# Fitting a minibinder to a cobalamin biosynthesis protein

A phenylalanine sits among the leucine, isoleucine and threonine side chains of a largely helical site on the target, the bifunctional adenosylcobalamin biosynthesis protein from Pseudomonadota. A 69-residue minibinder lays two helices across this site.

The target sequence is: MIQLILGGARSGKSRLAEDTAKKSGLDVIYVATAQGLDEEMQVRVLHHKKQRPEYWTVIEEPILLADKLSEIDRENSLILVDCLTLWMSNLLLDEDQKLQQNECEKLLNILPALKSEIILVSNETGLGIVPIGEITRKFVDESGRLHQRLGQIADRVTFCVAGFPMILKGDKQ

The starting binder is: MSPQTIIYILDRRIIRLKRIRRRLRRILRRLERENGGNGNSPTSRIIKRIIRIIHKVMWKLFYMMEFLL

Co-folded model of the target and the binder:
Amino acid sequence: MIQLILGGARSGKSRLAEDTAKKSGLDVIYVATAQGLDEEMQVRVLHHKKQRPEYWTVIEEPILLADKLSEIDRENSLILVDCLTLWMSNLLLDEDQKLQQNECEKLLNILPALKSEIILVSNETGLGIVPIGEITRKFVDESGRLHQRLGQIADRVTFCVAGFPMILKGDKQ
Amino acid sequence: MSPQTIIYILDRRIIRLKRIRRRLRRILRRLERENGGNGNSPTSRIIKRIIRIIHKVMWKLFYMMEFLL
């Protein structure tokens, strides 16, 4: 079972993902993709950290997401990836210009073979400003391309608006 | 100032910082070769510190830019 949860900034998408994981009754592994931010930025980026249960296993993996998912994958578990937005940022800021494409392909290739239930959280960036800057345009374009490919793989796609889920693909649970 | 203008300014600053980081990493590799593979000279340590600062600044700018998208 793979679910993609999309939404804008402050749409409630992370809370929806956390609530879904809580209700699953499975062993939850929370994968954080935020990269070594200072304490001030960590609070702002992960401000909902206090809302998730303290008993969840937390793993930080900013870059090698596919490898990490394959490593921790197991039956009767749920892996919550929060989030692909920051993951894409990590990949695009790296000096290796091939990293973003390679890591995205690796993720797409391993997801169907995973035994765990998977929740992927990401920002929808295609409904607003059309960016004219080089890295901004690449971020929006590559995020959109990744989301389309994930939408084909996922069993459920949810768009979160104003704290309410809109099911775009799959049955409501 | 419009969100489009702010995003463009942030984009330009990130690209400039990436360029500076690339140049500093080339200098760092040259210094290591000149020191028999030793990457821990006083000058190399200073450059690594500057690269770390640049990385943190780029992350803050990218985060601000994403918030506007």

Every structure and effect described here is computed rather than measured. Each step makes one or two substitutions in the working design, meaning the best binder so far, and is judged against it.

## The patch around target F139 and its borders

Step 1, K18→Q with F62→W, is predicted to be a setback. On the binder's first helix, K18 hydrogen-bonds to the backbone of target L92, while on the second, F62 nestles among target S89, L93, I135 and F139. The variant cannot be placed reliably. Tryptophan may be too bulky here, or glutamine too short, but the two effects cannot be separated.

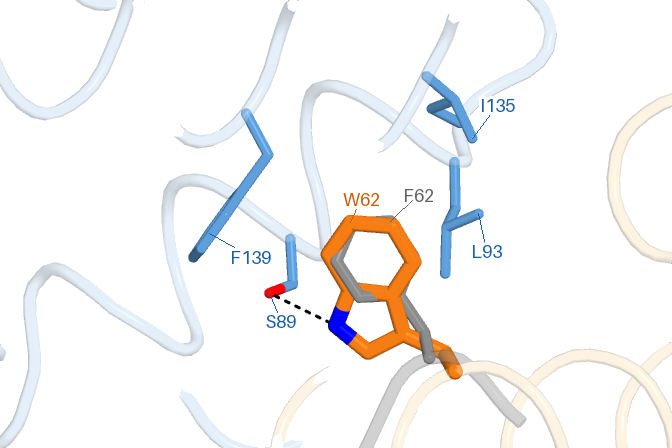
F62→W is shown with the old side chain in gray, the new one in orange, and target S89, L93, I135 and F139 in blue. Dashes in these pictures mark polar contacts in a single prediction; the text follows the consensus of the predictions, so the two can differ.

Should the binder carry P3→M, as in step 2, its predicted affinity holds roughly steady. P3, near the start of the first helix, only grazes target I129. Methionine makes fuller contact to no evident benefit, so proline stays.

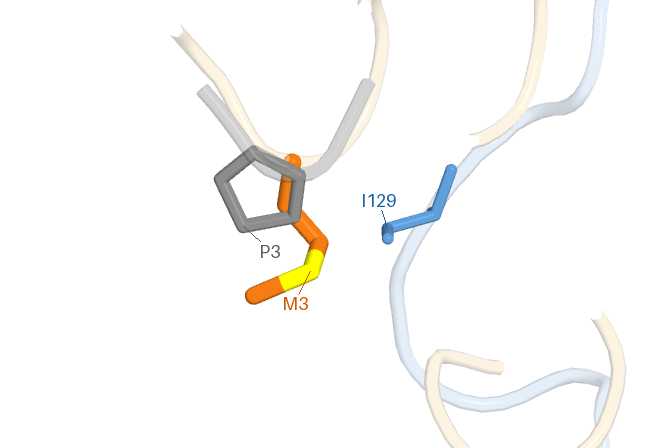
P3→M is shown beside target I129.

In step 3, the predicted affinity conferred by L69→G trails far behind that of the working design. L69, the binder's last residue, rests against target T136, F139 and V140. Glycine has no side chain to cover this greasy surface, which may be why no dependable bound arrangement emerges.

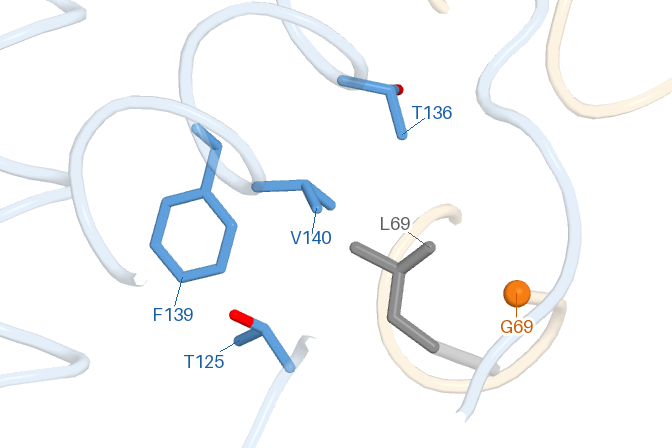
L69→G is shown with target T125, T136, F139 and V140.

When you put I15→Y and F62→T into the binder in step 4, predicted affinity falls sharply. Both original residues touch target I135, one from each helix, and the variant's placement is uncertain. Small, polar threonine probably fills the phenyl ring's space poorly, though the bulkier tyrosine may contribute.

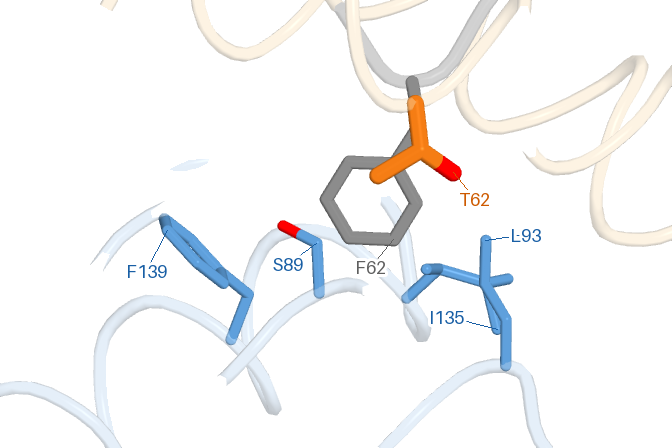
F62→T is shown with target S89, L93, I135 and F139.

Step 5, R21→Y with L69→S, is expected to be a large setback. Binder R21, on the first helix, forms a salt bridge with target E95 and a hydrogen bond to the backbone of target L93. The new contacts cannot be trusted, but tyrosine removes a complementary charge and serine shrinks the hydrophobic end of the chain. Either could be costly.

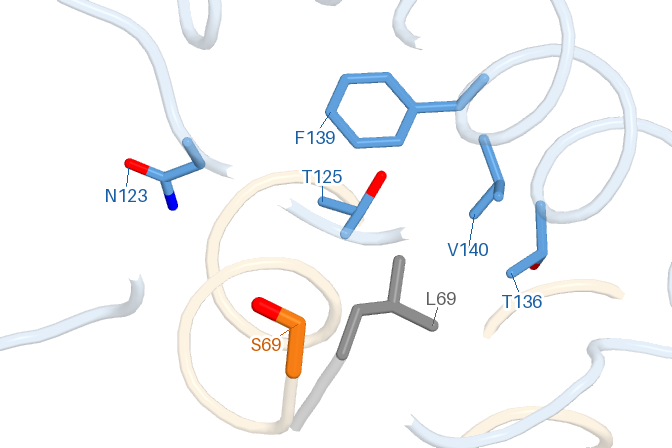
L69→S, overlaid on the earlier design's pose, is shown with target N123, T125, T136, F139 and V140.

Should the binder carry F62→G alone, as in step 6, its modelled affinity drops steeply. Again the binder finds no convincing position. This substitution isolates F62 and suggests that burying its ring among target L93, I135 and F139 helps hold the complex together, although glycine may also loosen the helix.

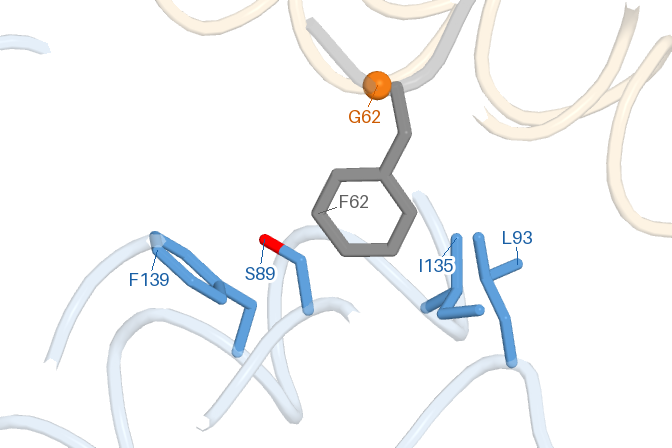
F62→G, overlaid on the earlier design's pose, is shown with target S89, L93, I135 and F139.

In step 7, the computed affinity conferred by D11→R and K18→Y lies far below that of the working design. Binder D11, on the first helix, hydrogen-bonds to the backbone of target E134, I135 and T136, and to that threonine's side chain. Aspartate suits the exposed amide groups at the start of a helix, whereas arginine cannot accept their hydrogen bonds. The variant has no reliable placement, and the loss of binder K18 may also matter. The starting binder remains the working design.

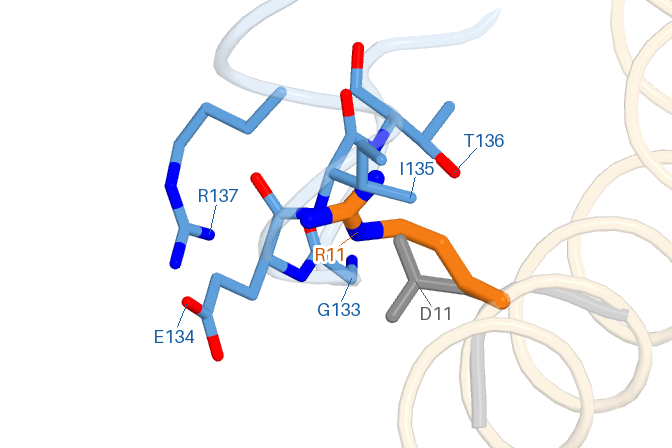
D11→R, overlaid on the earlier design's pose, is shown with target G133, E134, I135, T136 and R137.

## The surface around target S89

When you put W59→R and M65→I into the second helix in step 8, predicted affinity rises greatly. Binder W59 lies against target Q35, L37, N90 and L93. Arginine lies against target Q35, G36 and L93 and adds hydrogen bonds to target S89 and N90, so it may suit this partly polar surface. Binder I65 touches target T136 as methionine does, while binder R21 loses its salt bridge. Neither substitution can be credited alone, and both enter the working design.

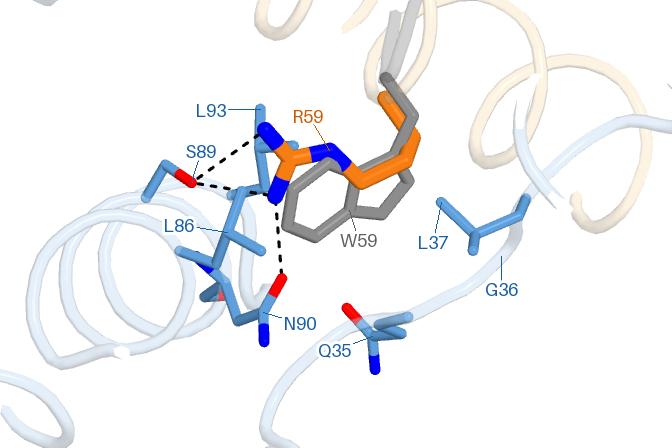
W59→R is shown with target Q35, G36, L37, S89, N90 and L93.

Step 9, E66→I, is a predicted improvement. On the second helix, E66 hydrogen-bonds to target S89 and touches target F139. Isoleucine gives up the bond, keeps the ring contact and also meets target T85. A nonpolar side chain is plausibly easier to bury here than a charge. Elsewhere, binder H55 gains contact with target L93, binder I15 leaves target I135, and binder R59 loses its bond to target N90. I66 is carried forward.

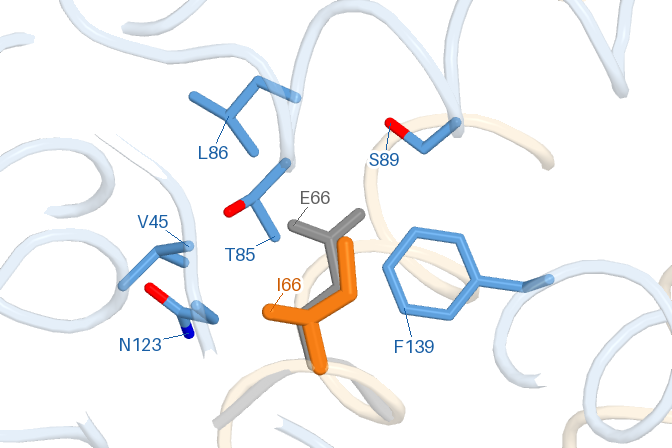
E66→I is shown with target T85, L86, S89 and F139.

## The helix start around target T136

Should the binder carry D11→F and R21→K, as in step 10, its predicted affinity falls a long way. Phenylalanine rests on target T136 and F139 but forfeits the aspartate's hydrogen bonds. Lysine forms a salt bridge with target E95 but lacks the arginine's backbone bond. The binder shifts, gaining contacts along its second helix and losing some at its Q4, I7 and Y8. As in step 7, losing D11 is a plausible cause, but it is not isolated.

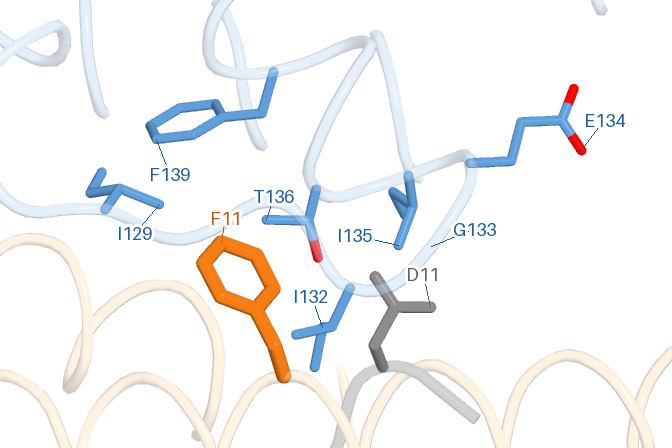
D11→F is shown with target G133, E134, I135, T136 and F139.

In step 11, the modelled affinity conferred by I15→N and L69→N falls far short of the working design's. Binder I15 now leans on target E134, which asparagine only brushes. Binder N69 abandons target T136 and F139 for I129, and the early part of the first helix again loses contacts. Together with glycine and serine, this suggests that position 69 needs hydrophobic bulk.

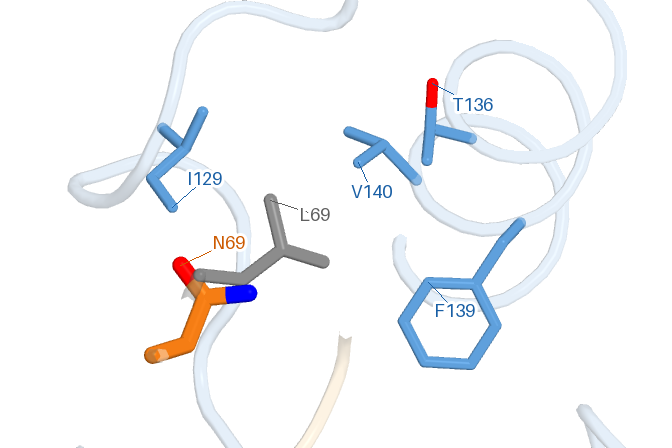
L69→N is shown with target I129, T136, F139 and V140.

## The second helix's midsection and the interface rim

When you put Y63→R into the binder in step 12, predicted affinity holds about level. In the working design, Y63 hydrogen-bonds to the backbone of target Q35 and contacts target L37, M41 and L86. Arginine merely skims that last leucine. A new bond from binder H55 to target Q35 may compensate, but the contacts do not readily explain the tolerance. Tyrosine stays.

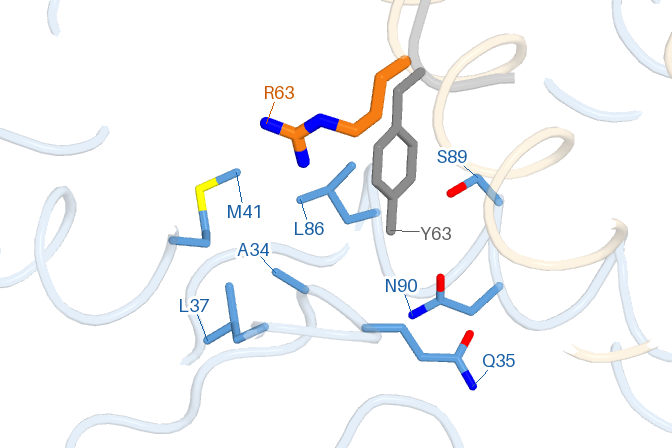
Y63→R is shown with target Q35, L37, M41 and L86.

Step 13, M58→I, is predicted to be a large setback. Both side chains reach target L93 from the second helix. Elsewhere, binder K18 and R21 lose their bonds to the target backbone and binder D11 loses its packing against target E134, although R21 regains its salt bridge. Branched isoleucine may disturb the seating of the neighbouring helix in a way that flexible methionine does not.

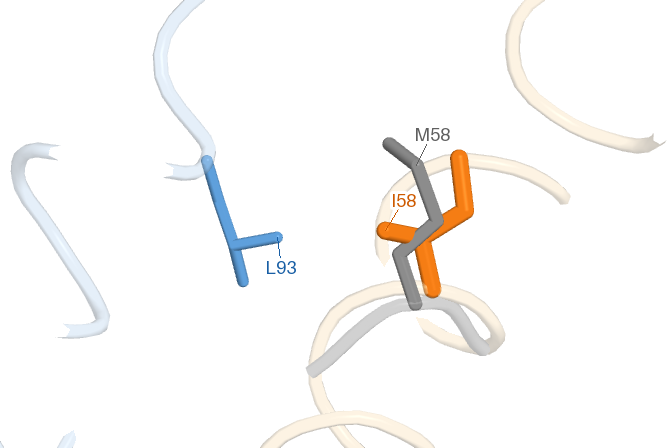
M58→I is shown beside target L93.

Should the binder carry I7→V and Y63→R, as in step 14, its expected affinity hardly moves. On the first helix, valine keeps the isoleucine's contact with target T136 and adds target I129, as befits a conservative swap. Arginine again trades the tyrosine's contacts for glancing ones. Neither substitution is kept.

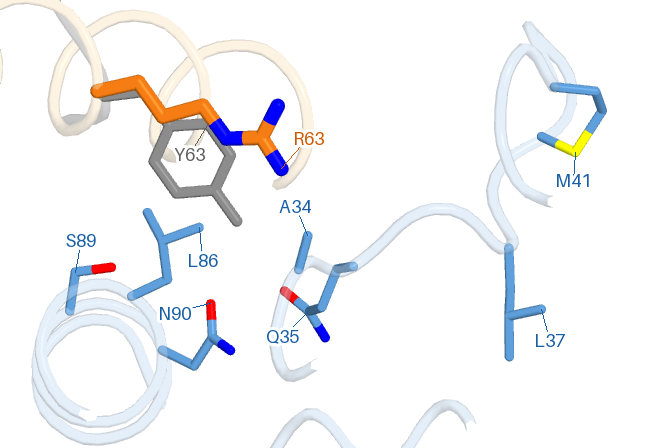
Y63→R is shown with target A34, Q35, L37, M41 and L86.

In step 15, the predicted affinity conferred by H55→E and F67→D exceeds that of the working design. Near the end of the second helix, F67 lies against target R44 and H47, whereas aspartate forms salt bridges with target R10 and R44. Binder H55 touches target L93, while its glutamate replacement sits near the like charge of target E95. Pairing with the arginines may outweigh that repulsion, but neither substitution is tested alone. Both are carried forward.

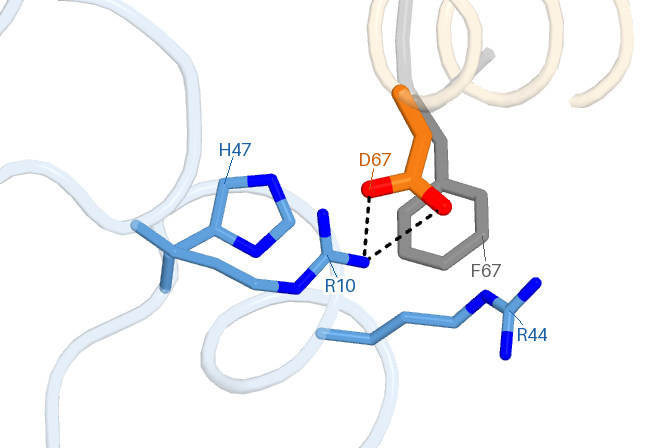
F67→D is shown with target R10, R44 and H47.

When you put R59→T into the binder in step 16, computed affinity stays much the same. R59 now bonds to the backbone of target Q35 and touches target Q35 and L93, while threonine keeps only the packing against the glutamine. Arginine stays, but it appears dispensable, which cautions against crediting its hydrogen bonds for step 8.

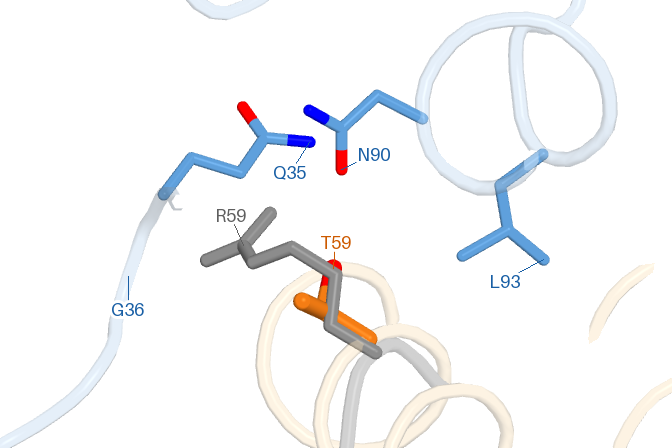
R59→T is shown with target Q35, G36, N90 and L93.

Step 17, Y8→D with Y63→R, is predicted to be a wash. On the first helix, Y8 covers target I132 and G133, and aspartate retains only the former. Binder R63 keeps the backbone bond to target Q35 but sheds the tyrosine's contacts with target L37, V45, L86 and N90. Binder D67 also loses its bridge to target R10. The contacts do not explain why these losses cost so little, and neither substitution is adopted.

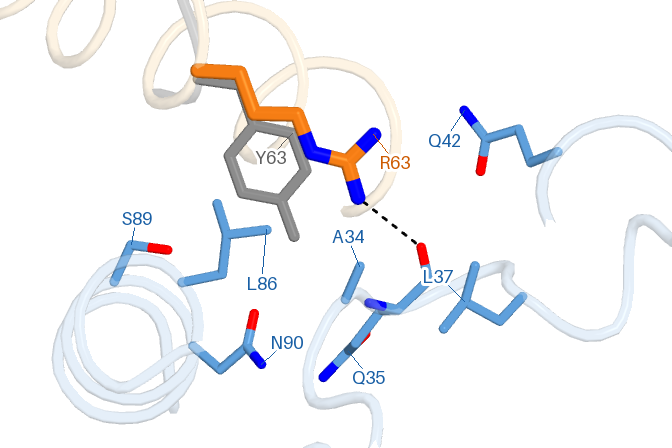
Y63→R is shown with target Q35, L37, L86 and N90.

## The whole interface

The best design carries H55→E, W59→R, M65→I, E66→I and F67→D. It is predicted to bind far better than the start, and its interface is modelled with confidence.

Its sequence is: MSPQTIIYILDRRIIRLKRIRRRLRRILRRLERENGGNGNSPTSRIIKRIIRIIEKVMRKLFYMIIDLL

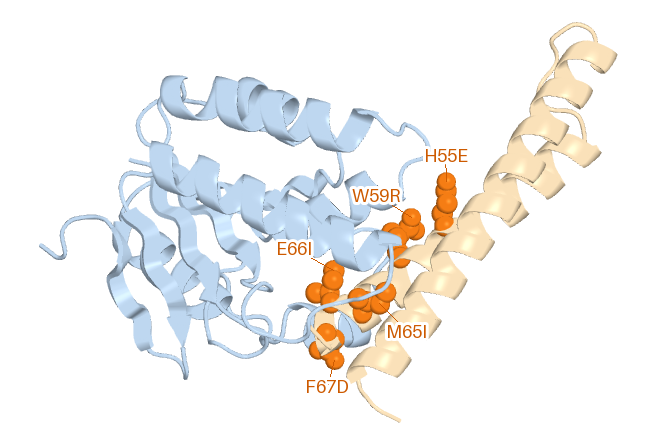
The final complex shows the target in pale blue and the binder in pale orange, with side chains that differ from the start as orange spheres.

The predictions favor a hydrophobic core on the binder, with phenylalanine at 62, isoleucine at 66 and leucine at 69 gathered around target F139, and methionine at 58 against target L93. On the less direct evidence of paired substitutions, they also favor aspartate at 11 to cap the helix beginning at target E134, aspartate at 67 facing target R10 and R44, and isoleucine at 65 together with arginine or threonine at 59.

Binder positions 3, 7, 8 and 63 tolerate the substitutions tried. The predictions argue against small or polar residues at 62 and 69, isoleucine at 58, glutamate at 66 and, more tentatively, bulky replacements for D11.